Interviewer: Let's start with the two sequences. The target is a four-helix bundle protein: MHKFKELEIWKKSRLYCSKIYSETAIFPLEEKFGLTNQLRRASVSIASNIAEGSSRSSNKDFSRFLEIAIGSAYEVETQLLISNDLGFLNEDKVVELTNELNEIIKMISRFRSTLKLNDV
The starting design is a 64-residue minibinder: GVEYLKKQIAVIEKYIATLKKELEEEKKKGGRMVLVYEFEIELEEPELAAVKKMLEEAEEEEKQ

The two are predicted to dock like this:
């Protein structure tokens, strides 16, 4: 139940959070309570929902939290695009971060598809 | 400069204080955001410490 730190999807999501924090450290200071905080929170929510889901006793609940984690990932992608639109993040970085994010989404989706929902 | 670093510290400290207040409220109601707030604080505090160190170094250079 507290083995979420061994999950590859959690490890990758945690490392991704660190990348988002590093990349947003140079955003305008005025965005600290705005886009910077929103982007950071969305990225943290990916890892946090994986951890929360893994603590649940049923695979149905785990699957639901993984769905929420994927929703948070789409939120990150949207906010990365907005960051580029506003000139805070260049195109090369947006592509890099989006590609990594899409790989994480695929990993979560694959993991979710392997869960046995035997309490149907 | 020194003035910008002081501004940066004040903004980060205000944000961390907000997170800590939200964390305490979330803990009281047993809400689901506890892990989010805890992780956010864990990631913000090293950033604050780094900026404080930069300020100390900048202030020491001004004394020379």
Where does the binder sit?

Designer: On a patch made mostly of the target's helices. Part of it is greasy: Y21, L29, F33, V44 and A51. Around that lie positive charges, R14, K32, R40 and R41, with the acidic E52 towards one edge. The binder lays two helices here. On helix 1, V11, K14 and Y15 sit near the target's L29, K32 and F33, and E22 pairs with R41. On helix 2, F39 and L43 cover C17, Y21 and V44, while E40, E44 and E47 form salt bridges with K32, R40 and R41. Everything here, structures and binding effects alike, is estimated from computer models and has not been tested in an experiment.

Interviewer: The first mutant combines K14E on helix 1 with V36K on helix 2. What happens?

Designer: The pair is predicted to stabilize the complex, so it becomes the running best. E14 stays against the target's F33, as K14 did. V36 has only marginal contact, whereas K36 rests on S48, though close to the like-charged R41. V11 also gains F33, and F39 gains R14. An acid at 14 may suit such a basic surface better than a lysine, but the two mutations aren't separated.

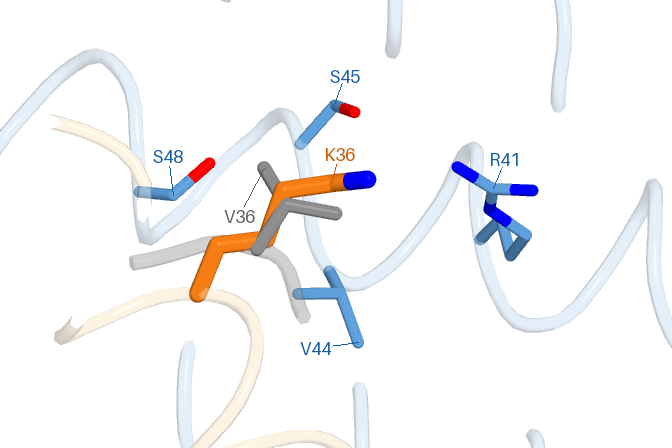
V36K on the binder, with the target's R41, V44, S45 and S48; the old side chain is gray, the new one orange and the target blue. Throughout, dashed lines are the polar contacts of just the one model drawn; the text counts only contacts that most of the models share.

Interviewer: Next, four mutations on helix 2: K36R, F39L, L43T and E47R.

Designer: Together they are predicted to be very harmful, and the running best stays. In it, F39 covers the target's R14, C17 and V44, L43 sits on S18 and Y21, and E47 pairs with R40. The mutant has no reliable modelled placement, so there are no new contacts to read. E47R probably hurts by setting a positive charge near R40, but the blame can't be divided among the four.

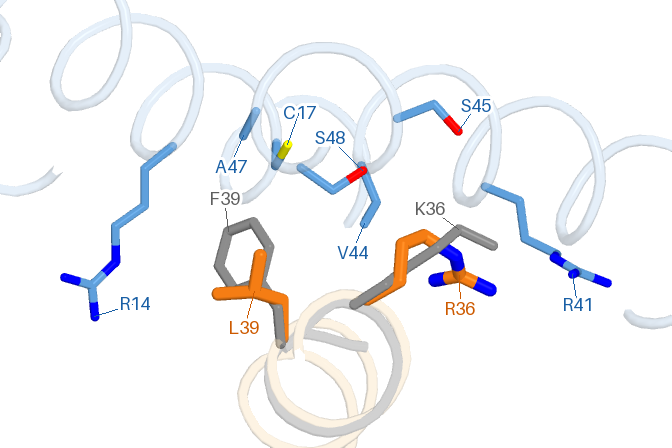
K36R and F39L, laid onto the earlier design's pose, near the target's R14, R41, V44 and S48.

Interviewer: And R32Y in the loop, together with E40R on helix 2?

Designer: This mutant is predicted to destabilize the complex strongly, so it isn't carried forward. In the running best, R32 lies against the target's E52 but near the like-charged R56, and E40 rests on V44 while pairing with R41. The mutant's position on the target can't be modelled dependably. A likely problem is E40R, which swaps an attraction to R41 for a repulsion, though R32Y may contribute.

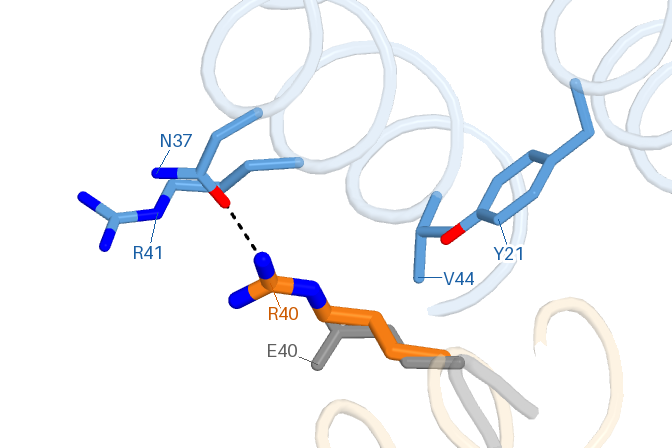
E40R on the binder, with the target's Y21, N37, R41 and V44.

Interviewer: Then two neighbors on helix 2, L43N and E44A.

Designer: Predicted to be harmful, by a wide margin; the running best is unchanged. L43 covers the target's S18 and Y21, and E44 touches Y21 while pairing with K32 and R40. The model finds no trustworthy pose for the mutant. It gives up a greasy side chain and a negative charge at once, and either loss could plausibly matter here.

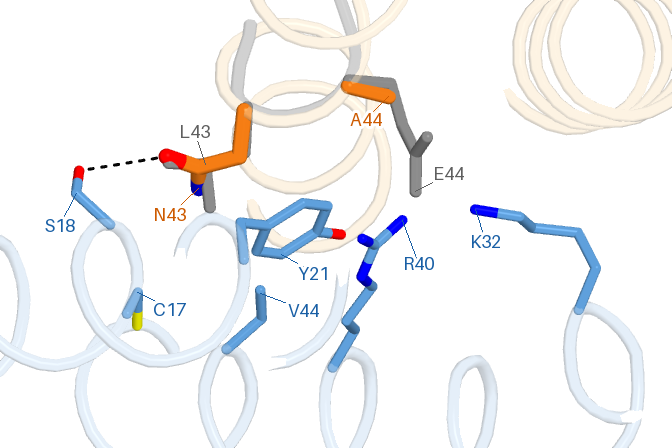
L43N and E44A on the binder, around the target's S18, Y21, K32 and R40.

Interviewer: What about Y4K and K7Q on helix 1 with F39R and E42D on helix 2?

Designer: The complex is predicted to be greatly destabilized, and the mutant is dropped. In the running best, Y4 and K7 lie along the target's L29, F39 covers R14, C17 and V44, and E42 pairs with R14. No firm placement comes out for the mutant. F39R probably sits badly, with a positive charge beside R14 in place of a greasy ring, but four changes at once leave that unproven.

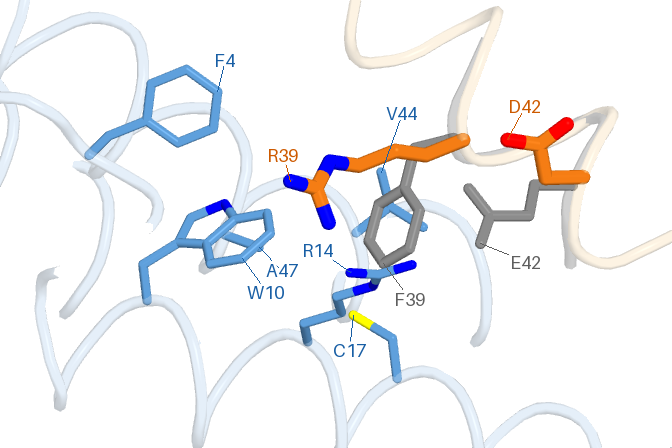
F39R and E42D, laid onto the earlier design's pose, near the target's R14, C17 and V44.

Interviewer: Now E44R with E47P, both on helix 2.

Designer: Another large predicted loss, so the running best holds. Both glutamates pair with the target's R40, and E44 also reaches K32 and Y21. The mutant can't be placed with confidence. Both mutations remove a negative charge facing a basic patch, which is the simplest explanation. Proline also tends to disturb a helix, so the two effects can't be told apart.

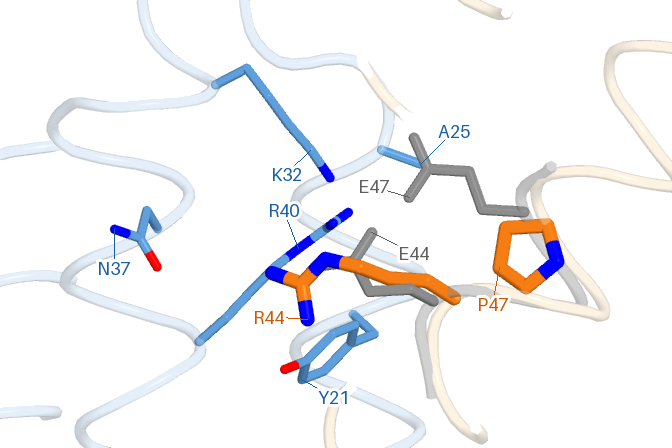
E44R and E47P, laid onto the earlier design's pose, near the target's Y21, K32 and R40.

Interviewer: Back to the loop: R32E, paired with L35V at the start of helix 2.

Designer: It is predicted to be harmful, though less drastically than the mutants just before it, and it is not kept. R32 sits against the target's E52 and near R56, while L35 touches F4. The mutant's own contacts can't be read reliably. E32 may be repelled by E52, and valine is smaller than leucine, but nothing here isolates either effect.

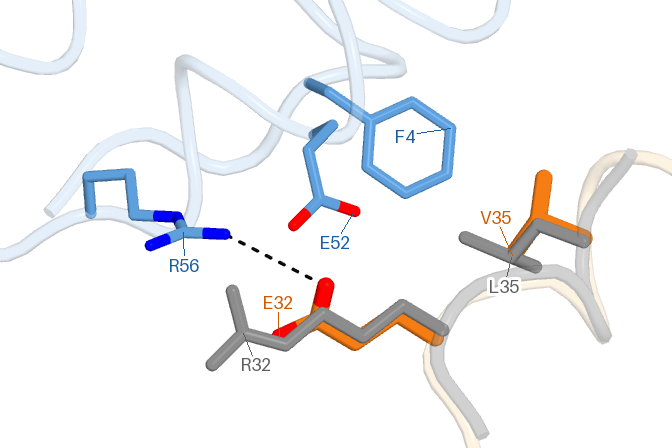
R32E and L35V on the binder, with the target's F4, E52 and R56.

Interviewer: K7W on helix 1 and E44N on helix 2?

Designer: The prediction is strongly destabilizing, and the running best remains. K7 lies along the target's L29, and E44 touches Y21 while pairing with K32 and R40. Again the mutant has no dependable pose. Asparagine is polar but uncharged, so it can't replace those salt bridges, a likely part of the damage. The effect of the bulky W7 is unknown.

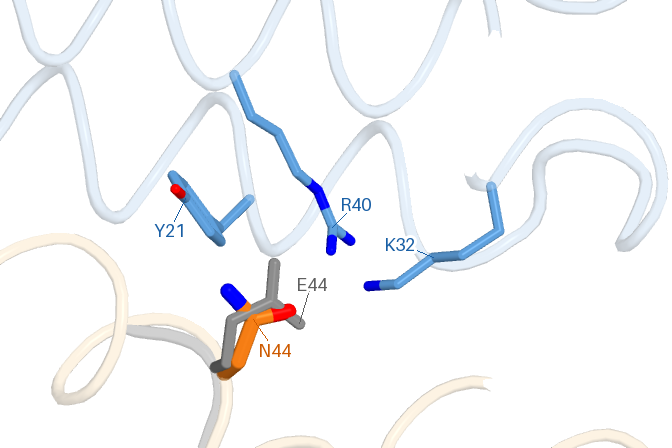
E44N, laid onto the earlier design's pose, near the target's Y21, K32 and R40.

Interviewer: Here is a single mutation, F39L. It was part of an earlier mutant.

Designer: Alone, it is predicted to be helpful, and it becomes the running best. The contacts don't explain why: F39 touches the target's R14, C17 and V44, while L39 keeps only V44. Elsewhere, E14 loses F33 and R32 loses E52. Perhaps the smaller side chain simply fits with less strain. The result also suggests that F39L wasn't what sank the earlier four-part mutant.

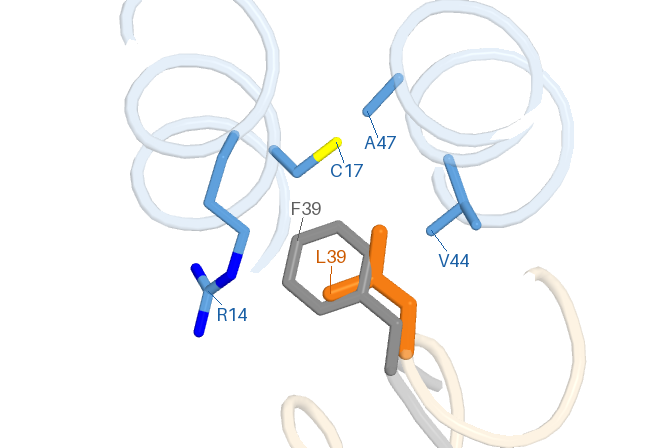
F39L on the binder, with the target's R14, C17, V44 and A47.

Interviewer: On top of that come Q8R, R32N, L35R and E40M.

Designer: This set is predicted to stabilize the complex and becomes the running best. R8 hydrogen-bonds to the backbone of the target's A25. N32 sits on E52, where R32 lay on F65. L35 touches A51, but R35 forms a salt bridge with E52. E40 rests on V44 alone, while M40 spreads over R40, R41 and V44. Y4, V11 and L43 each lose a contact. The new charge pair at 35 is a plausible gain, but the credit belongs to the group.

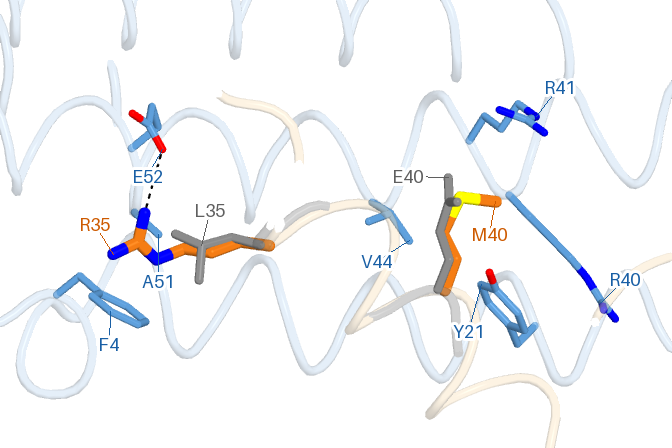
L35R and E40M on the binder, near the target's R40, R41, V44 and E52.

Interviewer: Next, L19E on helix 1, by itself.

Designer: It is predicted to be harmful, so L19 stays. The nearest target residue is R41, and neither side chain makes more than marginal contact with it. Around it the changes are mixed: E14 gains a salt bridge with K32 and Y4 regains L29, but R8 and V11 both lose L29, and Y15 loses F33. An acid near R41 ought to be welcome, so the contacts don't account for this result.

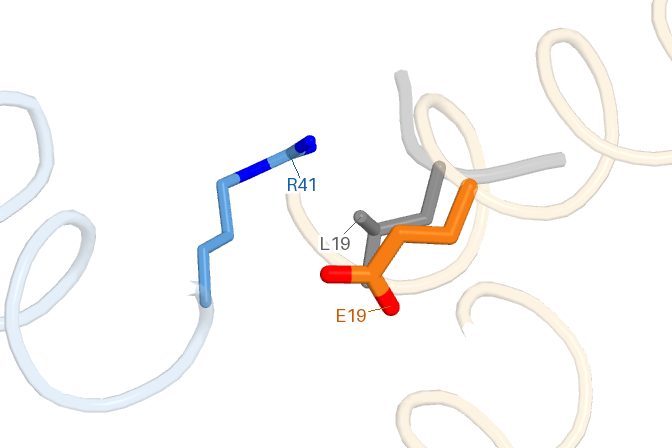
L19E on the binder, with the target's R41.

Interviewer: Four more together: E22W on helix 1, with K36W, Y37Q and M40L on helix 2.

Designer: The complex is predicted to be much less stable, and the running best stands. There, E22 pairs with the target's R41, K36 rests on R41 and V44 and hydrogen-bonds to S45, Y37 is only marginally near R41, and M40 covers R40, R41 and V44. The mutant gives no pose worth interpreting. Losing E22's salt bridge is a reasonable suspect, but no mutation is tested alone.

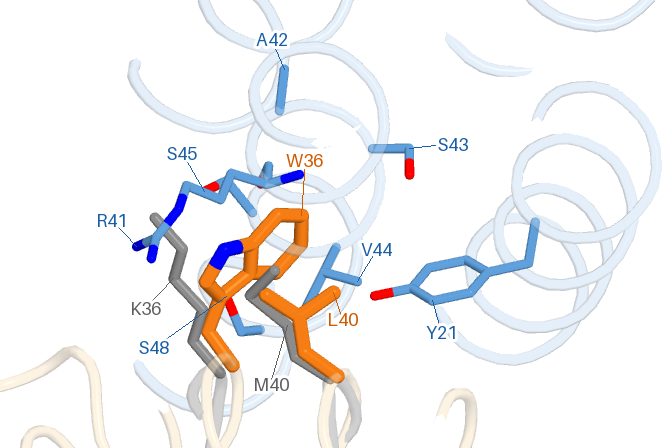
K36W and M40L, laid onto the earlier design's pose, near the target's R41, V44, S45 and S48.

Interviewer: And K28A, near the end of helix 1?

Designer: Harmless, according to the prediction: the complex is about as stable as before, and the running best keeps K28. Neither the lysine nor the alanine has a lasting contact with the target. That fits a position away from the interface, where losing a charge changes little.

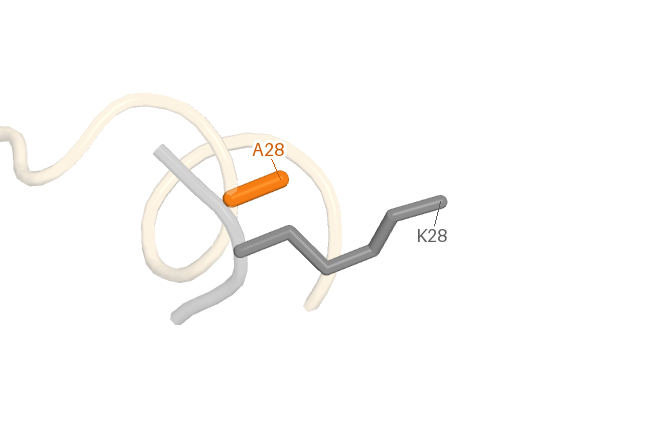
K28A on the binder, with no target residue close enough to be drawn.

Interviewer: What do R35Y and E47M do on helix 2?

Designer: They are predicted to destabilize the complex, so neither is adopted. R35 pairs with the target's E52, whereas Y35 lies on F4, S48 and A51. E47 touches A25 and pairs with R40, whereas M47 meets Y21 instead. Both replacements still find contacts, but two salt bridges disappear, probably a poor trade on so charged a surface. Which loss costs more is unclear.

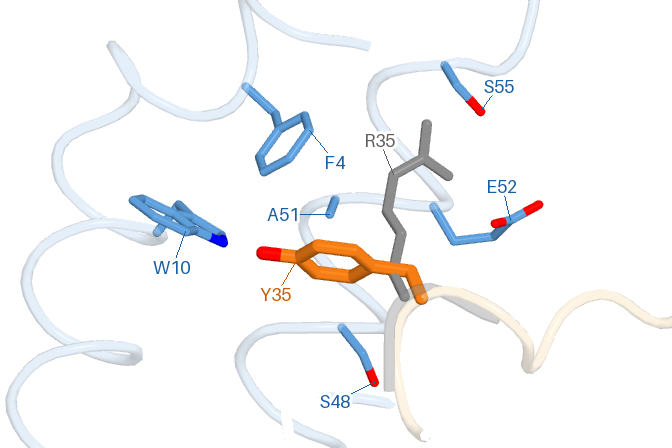
R35Y on the binder, with the target's F4, S48, A51 and E52.

Interviewer: Then L43I and E44I, side by side.

Designer: Predicted to be severely harmful; the running best doesn't change. L43 sits on the target's Y21, and E44 touches Y21 and pairs with K32 and R40. The model can't settle on a pose for the mutant. Isoleucine at 43 is still greasy, so the lost charge at 44 looks the likelier trouble, though the pair isn't separated.

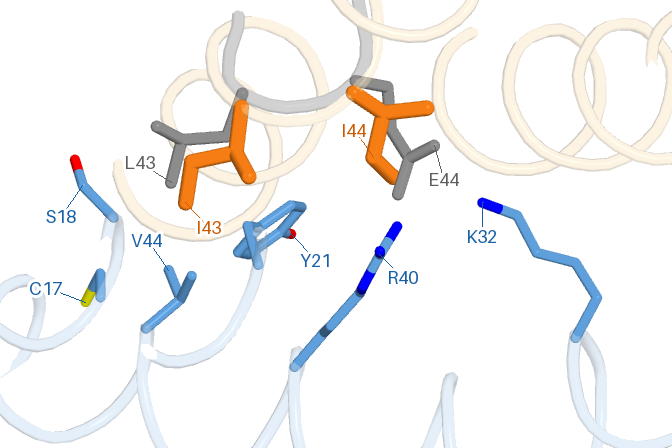
L43I and E44I, laid onto the earlier design's pose, near the target's Y21, K32 and R40.

Interviewer: Back on helix 1, I12T and Y15M.

Designer: The pair is predicted to be helpful and becomes the running best. Residue 12 is only marginally near the target's K32 either way. M15 keeps Y15's place against K32, F33 and N37 but gives up the hydrogen bond to N37. R35 gains A51, and E47 loses A25. Methionine's flexibility may help it settle there, but these small changes don't really explain the gain.

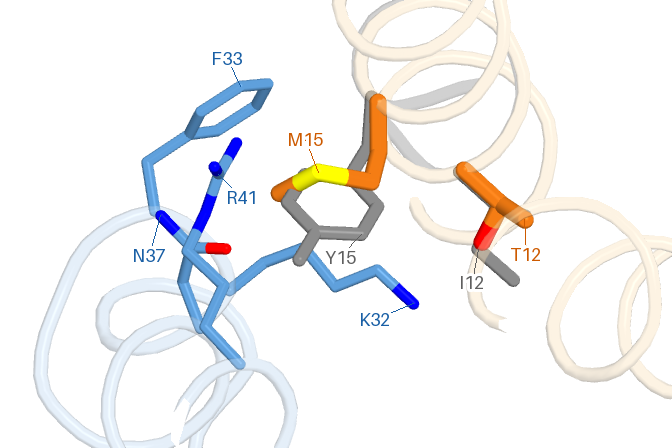
I12T and Y15M on the binder, with the target's K32, F33 and N37.

Interviewer: And Y4F on helix 1 with R35W on helix 2?

Designer: The prediction is a large loss of stability, so the mutant is rejected. The binder's Y4 lies against the target's L29, but its replacement F4 has no steady contact. R35 rests on A51 and pairs with E52, while W35 moves onto W10, A47 and S48. N32 does gain a hydrogen bond to E52, evidently not enough. As with R35Y, an aromatic ring can't replace the arginine's charge, though Y4F may share the blame.

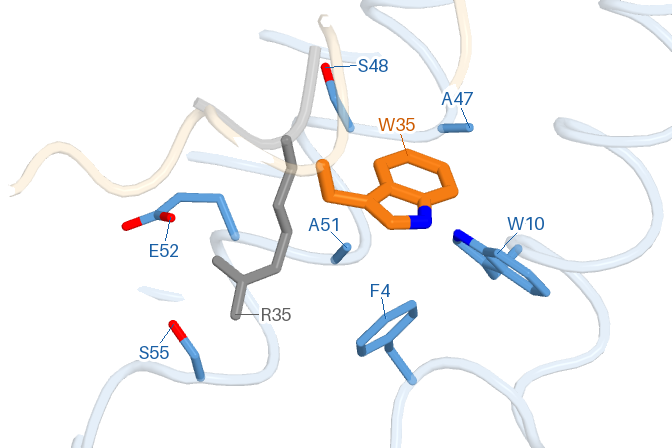
R35W on the binder, with the target's W10, A47, S48 and E52.

Interviewer: Which design comes out on top?

Designer: The one carrying I12T and Y15M along with all the mutations kept before them. It is predicted to bind far better than the starting design: GVEYLKKRIAVTEEMIATLKKELEEEKKKGGNMVRKYELMIELEEPELAAVKKMLEEAEEEEKQ

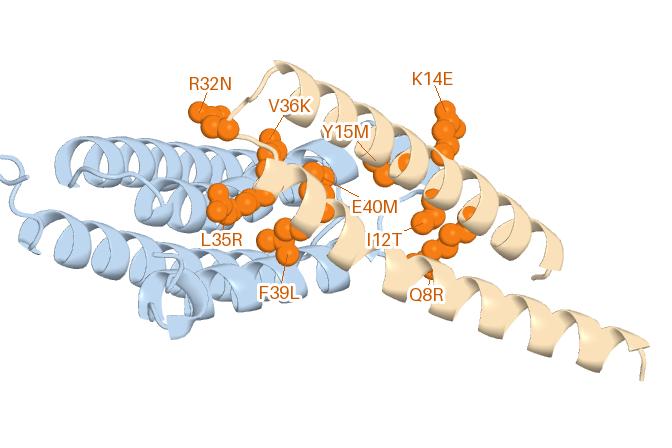
The whole final complex, with the target pale blue, the binder pale orange and the side chains that differ from the start as orange spheres.

Interviewer: So what does this target want from a binder?

Designer: Above all, the predictions favor acids facing its basic patch. E44 pairs with the target's K32 and R40, and all four replacements, alanine, arginine, asparagine and isoleucine, do badly, though always alongside another mutation. E47 follows the same pattern with arginine, proline and methionine. E22 and E42 pair with R41 and R14 and seem worth keeping, on thinner evidence.

Interviewer: And the greasy positions?

Designer: Between those acids, 39 favors leucine, the one preference here shown by a single mutation. Leucine is also the safe choice at 43, against the target's Y21, since threonine, asparagine and isoleucine all appear in failing mutants. Methionine is in the best design at 40, over R40, R41 and V44, and at 15, by K32 and F33. On helix 1, Y4 reaches L29, and L19 should stay even though its contacts don't say why.

Interviewer: Where does a positive charge belong?

Designer: At 35, where arginine meets the target's E52 and both aromatic replacements fare worse in combination. K36 is also kept, despite the nearby R41. What the predictions warn against is a positive charge beside R14, R40 or R41, as in F39R, E47R and E40R, though each of those came with other mutations. Position 28 looks free to vary, at least to alanine.